# Design review: an antibody Fv against a DUF1540 protein

The surface covered by this Fv was a patchwork of strands, loops and a little helix, with hydrophobic side chains set among polar and acidic ones. It belonged to a DUF1540 domain-containing protein from Eubacteriales.

Target sequence: MSNVMCGATNCSYNQGHVCCANTIKVGGKAATSEESTCCASFLNRAVYSNLAEYTSMRGTSKEILCNVATCNYNSADHCSLDEIEVGGSSQTSFYTETDCLSFDKLS

Starting Fv: VH: QVQLVQSGAEVKKPGASVKVSCKASGYTFTDYVNHWVRQAPGQGLEWMGYIAPFNGRTKYNEKFKGKATMTSDTSASTAYMELSSLRSDDTAVYYCARGDEDSYRTLAYWGQGTTVTVSS VL: DIVMTQSPSTLSASVGDRVTITCKASQSIRKSLAWYQQKPGKAPKLLISDASTLQSGVPSRFSGSGSGTEFTLTISSLQPDDFATYFCQQSRYYPFTFGQGTKLEIK

The predicted pose of the binder on its target:
Amino acid sequence: MSNVMCGATNCSYNQGHVCCANTIKVGGKAATSEESTCCASFLNRAVYSNLAEYTSMRGTSKEILCNVATCNYNSADHCSLDEIEVGGSSQTSFYTETDCLSFDKLS
Amino acid sequence: QVQLVQSGAEVKKPGASVKVSCKASGYTFTDYVNHWVRQAPGQGLEWMGYIAPFNGRTKYNEKFKGKATMTSDTSASTAYMELSSLRSDDTAVYYCARGDEDSYRTLAYWGQGTTVTVSS
Amino acid sequence: DIVMTQSPSTLSASVGDRVTITCKASQSIRKSLAWYQQKPGKAPKLLISDASTLQSGVPSRFSGSGSGTEFTLTISSLQPDDFATYFCQQSRYYPFTFGQGTKLEIK
């Protein structure tokens, strides 16, 4: 299980800068920089309401799935880190405006 | 409108402990991360760690594990930091700070600081 | 730990001068750098986040630039209120670390 901190405070799963989603999906299969990654689990709270109150995770995700094959921390389509940071802001409206700030390009 | 008010200065003897409070107002306490930073006399700043009041999750600078304990009381909108087994080199100003909405790892609002003096 | 090295340690300047303070990281921190101003007896004040994003209420004469390992804070026309100590802070890797500070003094 991994700690997920998130700057996208208008995500339906964000509460107090923690991600309450049970499973988080990081996309950007061929990313060469963090800008080309995203959190595919992002949902705009203005559209989908506050979903964090319906989960029991409270900032500890059971699983971080990751298809970013170019990241040093990708192991069998899972993130090997104990903690990741997802980038975004209170103005994030779409999942492509998020990124994995923990991305580190595989050399 | 955002305000962090810290408890008053403390003078302690070596071996004692101290608990510094940081009362938040002007925002929803559980929506933001609370950091602690120390500044020894005439020195720079050292990040000690943070607490996320929403779920009590803490992250410590390894240097302060075993020395500092961060807690929060959501009903009182107050963060606490306890320092144990005080030594003279724990003499410093201790700041609480609220994380930024857009970058929780950046310290947007600061308390006034609490001076802790440890002397024989 | 990421070592943040500021230069110069002390800078003497006159009102109206253009001043530049440099912050160097011991390894890449990408854009995860903040600048703070601290006056004697007061808490630090956040000026710039994410290397170049000016905080609300901070005068436009302040600007930040850089990425990776080298960053600059520039004050385009120094005002009397700007004499203070300036710190950079990296936030990419735990523990977060500050530079040793640059004291900006009146000439």

All structures and binding outcomes here were computed, not measured. Numbering is sequential along each chain and follows no antibody scheme. Binder residues are marked VH or VL, and unmarked residues are the target's. Each variant was built on and compared with the running best, initially the starting Fv.

## 1. VH Asp102Val

VH Asp102Val, in CDR-H3, weakened predicted binding and was dropped. The aspartate had hydrogen-bonded to target Ser90, including its backbone. The variant could not be placed reliably on the target, plausibly because a valine side chain cannot make those bonds.

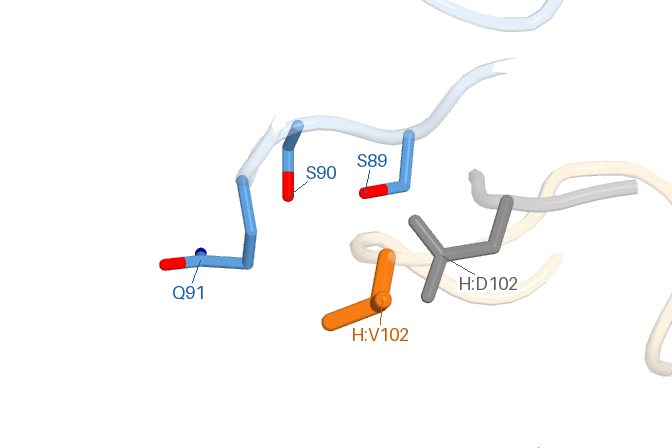
VH Asp102Val, with the old side chain in gray, the new one in orange, and target Ser89, Ser90 and Gln91 in blue. Dashes in these pictures mark polar contacts in a single prediction; the description keeps to bonds found in a majority of the models.

## 2. VH Asp100Leu and VH Tyr104Glu

Introducing VH Asp100Leu and VH Tyr104Glu brought a steep decline in predicted binding, and neither was kept. The aspartate had only grazed target His17, whereas the tyrosine had lain against Met5, His17 and Glu85. No dependable complex emerged. Replacing a ring with a negative charge beside Glu85 looked the likelier cause, though the swaps were not separated.

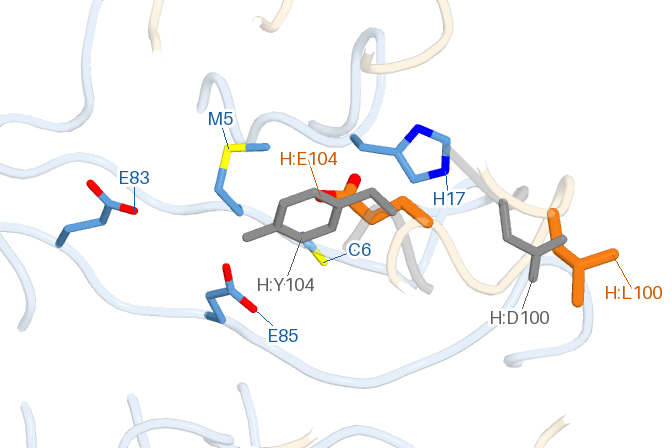
VH Tyr104Glu and VH Asp100Leu near target Met5, His17, Glu83 and Glu85.

## 3. VH Glu101Tyr

For VH Glu101Tyr, the computed verdict was an improved binder, which became the running best. The glutamate had contributed a backbone hydrogen bond to target His17. Tyrosine preserved it and settled against Thr9 and Ser90, while VH Tyr104 gained contact with Cys6. The ring probably covered loop surface that the glutamate had left unused.

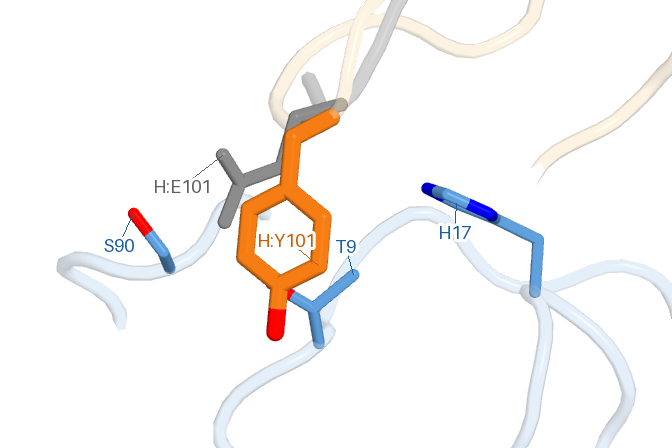
VH Glu101Tyr beside target Thr9, His17 and Ser90.

## 4. VH Tyr101Phe and VL Arg92Asp

Once VH Tyr101Phe and VL Arg92Asp were introduced, the Fv became a far weaker predicted binder, and both were discarded. The tyrosine had rested on target Thr9 and Ser90, and the arginine had formed a salt bridge with Glu34 and a hydrogen bond to the Leu101 backbone. The new binding geometry was uncertain. Since phenylalanine retains the ring, charge reversal opposite Glu34 was the stronger suspect.

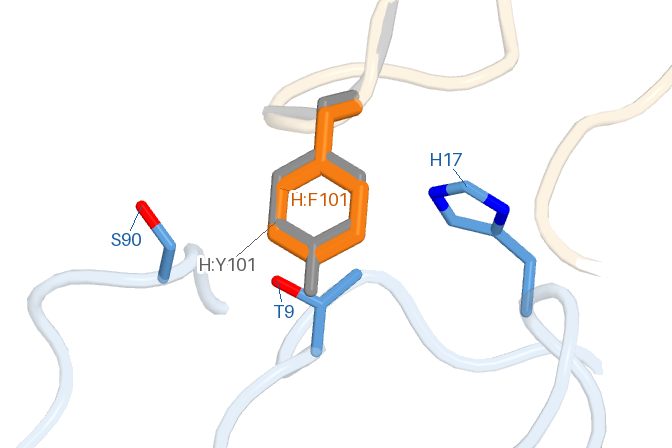
VH Tyr101Phe with target Thr9, His17 and Ser90.

## 5. VH Ala52Asp, VH Arg57Tyr and VH Tyr101Asp

Together, VH Ala52Asp, VH Arg57Tyr and VH Tyr101Asp greatly weakened modelled binding, so the running best stood. In CDR-H2, the alanine had sat just within reach of target Met5, Gly16 and Val18, and the arginine had hydrogen-bonded to Asn3. Without a trustworthy structure, the cause stayed open. A charge near hydrophobic residues and the loss of the ring over Thr9 were both candidates.

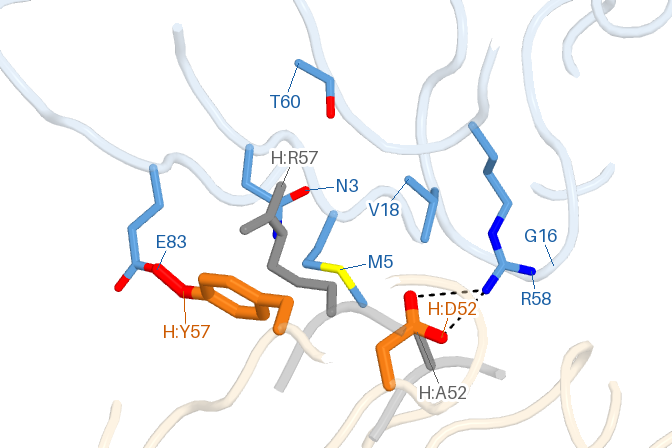
VH Arg57Tyr and VH Ala52Asp among target Asn3, Met5, Gly16, Val18 and Glu83.

## 6. VH Ala52Glu

Introducing VH Ala52Glu alone produced a large drop in predicted binding, and alanine stayed. The variant had no well-defined position on the target. The small methyl group had brushed Met5, Gly16 and Val18, suggesting a tight, mostly nonpolar space that could neither fit nor solvate a carboxylate.

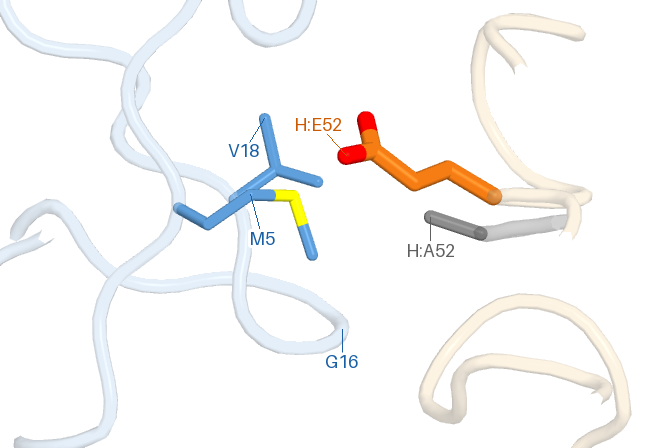
VH Ala52Glu, overlaid on the earlier design's pose, near target Met5, Gly16 and Val18.

## 7. VH Phe54Gln

The prediction for VH Phe54Gln was an impaired binder, and the swap was not retained. The CDR-H2 phenylalanine had spanned target Gln15, Val18, Cys20 and Arg58, with a backbone hydrogen bond to Arg58. Glutamine reached only Gln15 and Val18, and neighbouring VH Asn55 lost its bond to the Arg58 backbone. The broad ring apparently seated this loop, and added packing between VL Arg92 and Glu34 did not compensate.

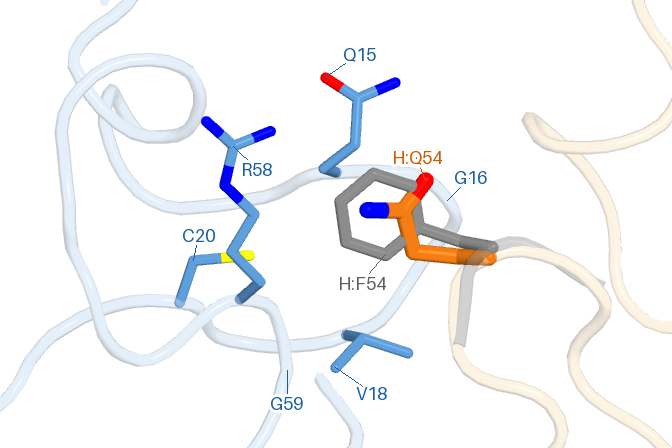
VH Phe54Gln against target Gln15, Val18, Cys20 and Arg58.

## 8. VH Leu107Pro, VL Ser32Phe and VL Arg92Lys

With VH Leu107Pro, VL Ser32Phe and VL Arg92Lys in place, the Fv became a tighter predicted binder and the new running best. The CDR-L1 phenylalanine leaned on target Leu101, where serine had made no lasting contact. Lysine kept the Glu34 salt bridge but gave up the bond to the Leu101 backbone, and VH Tyr101 gained packing against His17.

Neither leucine nor proline at VH 107 engaged the target consistently, so any effect there was presumably on the shape of CDR-H3. The new hydrophobic contact may have helped, but no swap could be credited individually.

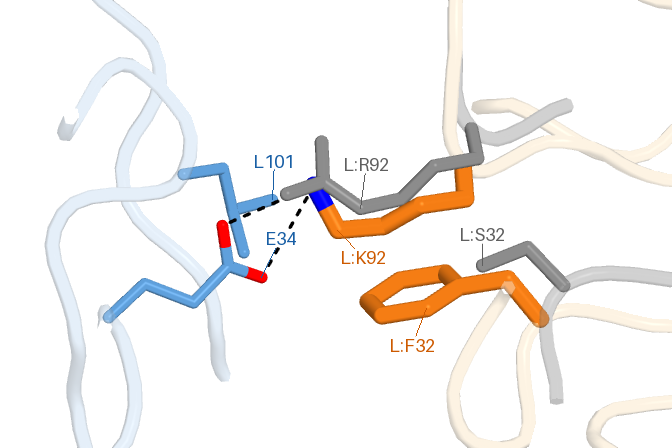
VL Arg92Lys and VL Ser32Phe beside target Glu34 and Leu101.

## 9. VH Tyr104Asn

VH Tyr104Asn, in CDR-H3, sharply weakened predicted binding and was set aside. The tyrosine had covered target Met5, Cys6, Gly7 and His17 while hydrogen-bonding to Glu85. Asparagine retained only the His17 contact. Because this replacement was neutral, the loss pointed to the ring's area and reach.

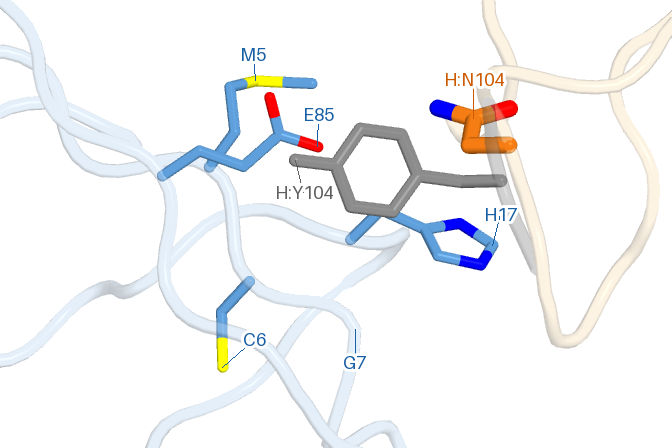
VH Tyr104Asn with target Met5, Cys6, Gly7, His17 and Glu85.

## 10. VH Tyr50Gln, VH Asp102Tyr and VH Tyr104His

Combining VH Tyr50Gln, VH Asp102Tyr and VH Tyr104His led to a severe decline in computed binding, and none went forward. VH Tyr50 and VH Tyr104 had both pressed on target Met5, while the aspartate had held Ser89 and Ser90. The variant's placement was too uncertain to read. It may have both uncovered Met5 and crowded the serine loop.

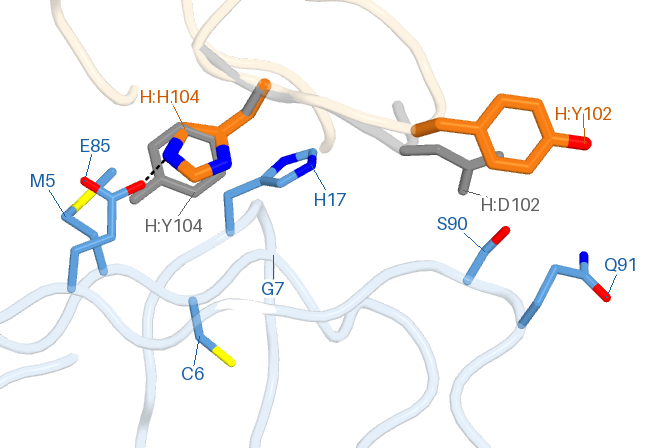
VH Tyr104His and VH Asp102Tyr near target Met5, His17, Glu85 and Ser90.

## 11. VH Tyr101Ile, VH Asp102Ile and VL Tyr94Asn

For VH Tyr101Ile, VH Asp102Ile and VL Tyr94Asn, the modelled verdict was a badly impaired binder, leaving the running best unchanged. VH Ile101 kept the backbone bond to target His17 but none of the ring's packing. VH Ile102 merely skimmed the Ser90 loop, without hydrogen bonds. The asparagine lost the tyrosine's hold on Glu85, which gained a salt bridge with VH Lys59.

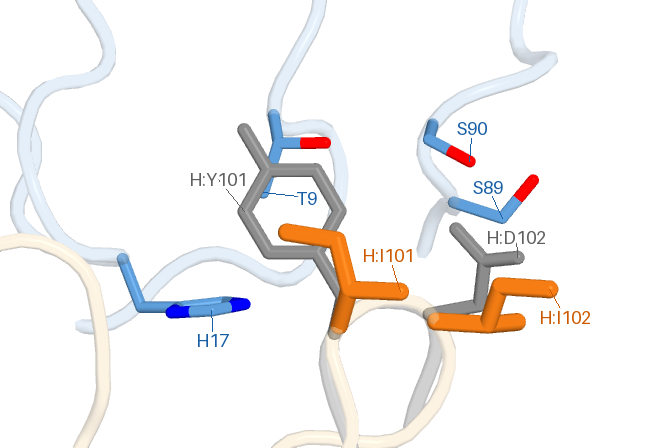
VH Asp102Ile and VH Tyr101Ile beside target Thr9, His17, Ser89 and Ser90.

## 12. VL Tyr94Asn

Once VL Tyr94Asn was introduced alone, the Fv was predicted to be neither appreciably tighter nor weaker, and tyrosine remained. The CDR-L3 ring's packing and hydrogen bond with target Glu85 disappeared. However, VH Tyr50 and VH Lys59 took up Glu85, and VL Lys92 bonded to the Leu101 backbone, which may have offset the loss. This implicated the paired isoleucines in the previous variant's decline.

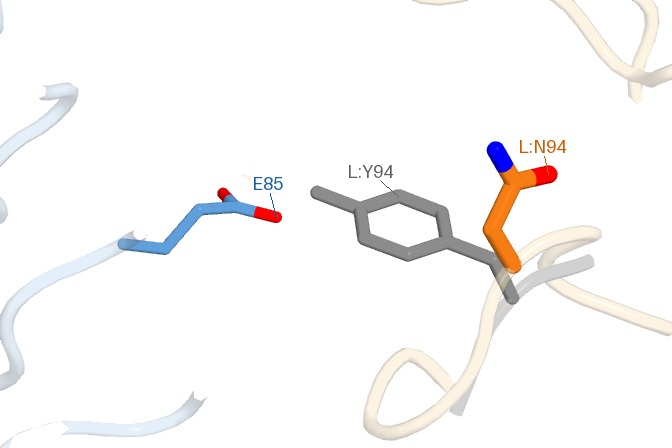
VL Tyr94Asn next to target Glu85.

## 13. VH Val33Pro, VH Arg105Lys and VL Tyr94Ile

As a set, VH Val33Pro, VH Arg105Lys and VL Tyr94Ile greatly weakened predicted binding and were dropped. Proline lost the valine's faint contact with target Met5, lysine preserved the Glu85 salt bridge, and isoleucine let go of Glu85. Elsewhere, VH Tyr32 replaced VH Tyr101 in packing against His17, and VH Lys59 met Glu83. These modest shifts did not explain so large a loss, though proline might have strained the CDR-H1 backbone.

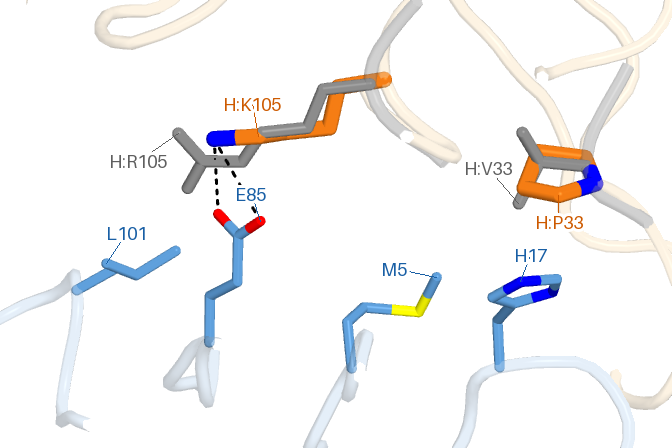
VH Arg105Lys and VH Val33Pro with target Met5, His17, Glu85 and Leu101.

## 14. VH Tyr101Val and VL Tyr94Leu

Introducing VH Tyr101Val and VL Tyr94Leu gave a decline in predicted binding, and neither was kept. Valine maintained the backbone bond to target His17 but lost the packing against Thr9, His17 and Ser90. Leucine scarcely reached Glu85. Since VL 94 had already tolerated losing its ring, the VH swap seemed the likelier cause.

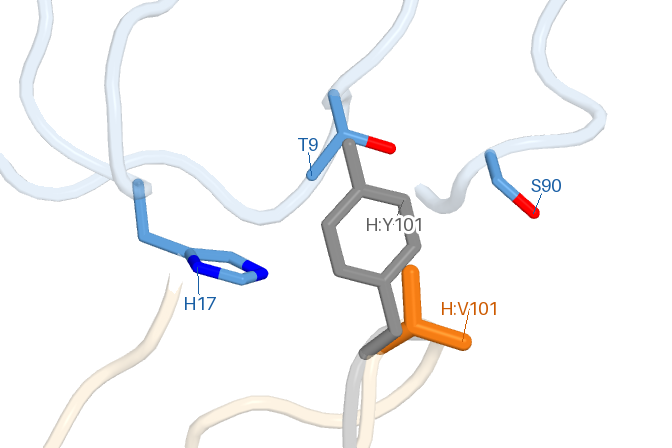
VH Tyr101Val near target Thr9, His17 and Ser90.

## 15. VH Arg57Phe and VL Phe32Tyr

The computed verdict on VH Arg57Phe with VL Phe32Tyr was an improved binder, and both were carried forward. Arginine had contacted only target Asn3, whereas phenylalanine spread across Asn3, Met5 and Glu83, and VH Asn55 took over hydrogen bonding to Asn3. The VL tyrosine touched Leu101 more lightly than its predecessor. The contacts therefore suggested VH Phe57 as the source of the gain, although it was not tested alone.

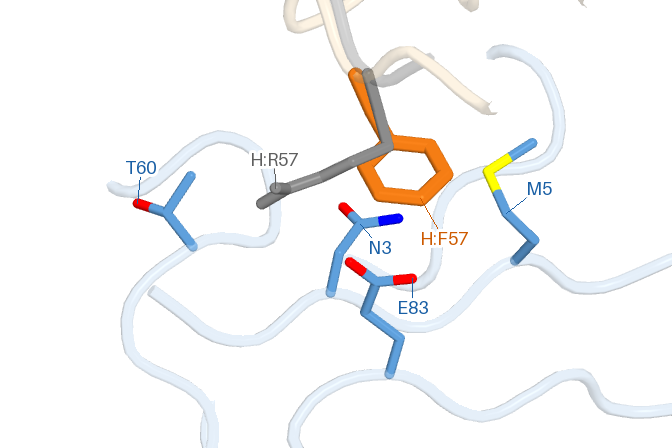
VH Arg57Phe among target Asn3, Met5, Thr60 and Glu83.

## The resulting design and the target's preferences

Variant 15 was the overall best, with a confidently modelled interface and far better predicted binding than the start. It carried VH Arg57Phe, VH Glu101Tyr, VH Leu107Pro, VL Ser32Tyr and VL Arg92Lys.

Final Fv: VH: QVQLVQSGAEVKKPGASVKVSCKASGYTFTDYVNHWVRQAPGQGLEWMGYIAPFNGFTKYNEKFKGKATMTSDTSASTAYMELSSLRSDDTAVYYCARGDYDSYRTPAYWGQGTTVTVSS VL: DIVMTQSPSTLSASVGDRVTITCKASQSIRKYLAWYQQKPGKAPKLLISDASTLQSGVPSRFSGSGSGTEFTLTISSLQPDDFATYFCQQSKYYPFTFGQGTKLEIK

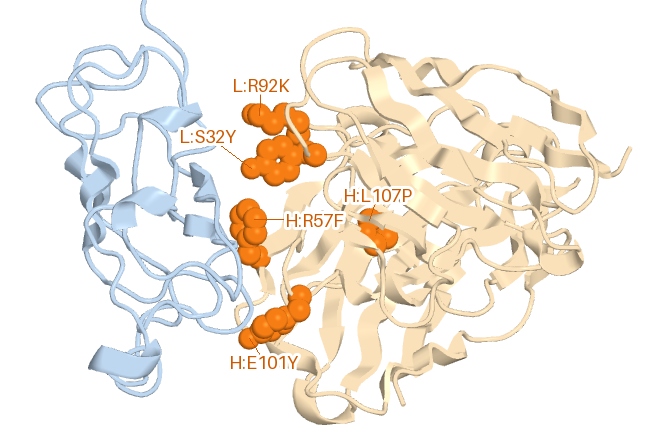
The whole final complex, with the target in pale blue, the binder in pale orange and side chains that differ from the start as orange spheres.

The predictions favored aromatic cover around target Met5, His17 and Val18. Single swaps supported VH Tyr104 over Met5 and His17, VH Phe54 over Val18 and Cys20, and VH Tyr101 against Thr9 and Ser90. Support for rings at VH 57 and VL 32 came only from combined swaps.

Around those rings, the favored designs matched the target's polar groups, with VH Asp102 bonding to Ser90, VH Arg105 pairing with Glu85, and lysine or arginine at VL 92 facing Glu34. VL Tyr94 appeared replaceable, at least by asparagine. The predictions argued for keeping VH 52 small and uncharged, and against trading the rings at VH 54, 101 or 104 for smaller side chains or making VH 102 hydrophobic. Less directly, they also warned against an acid at VL 92 and proline at VH 33.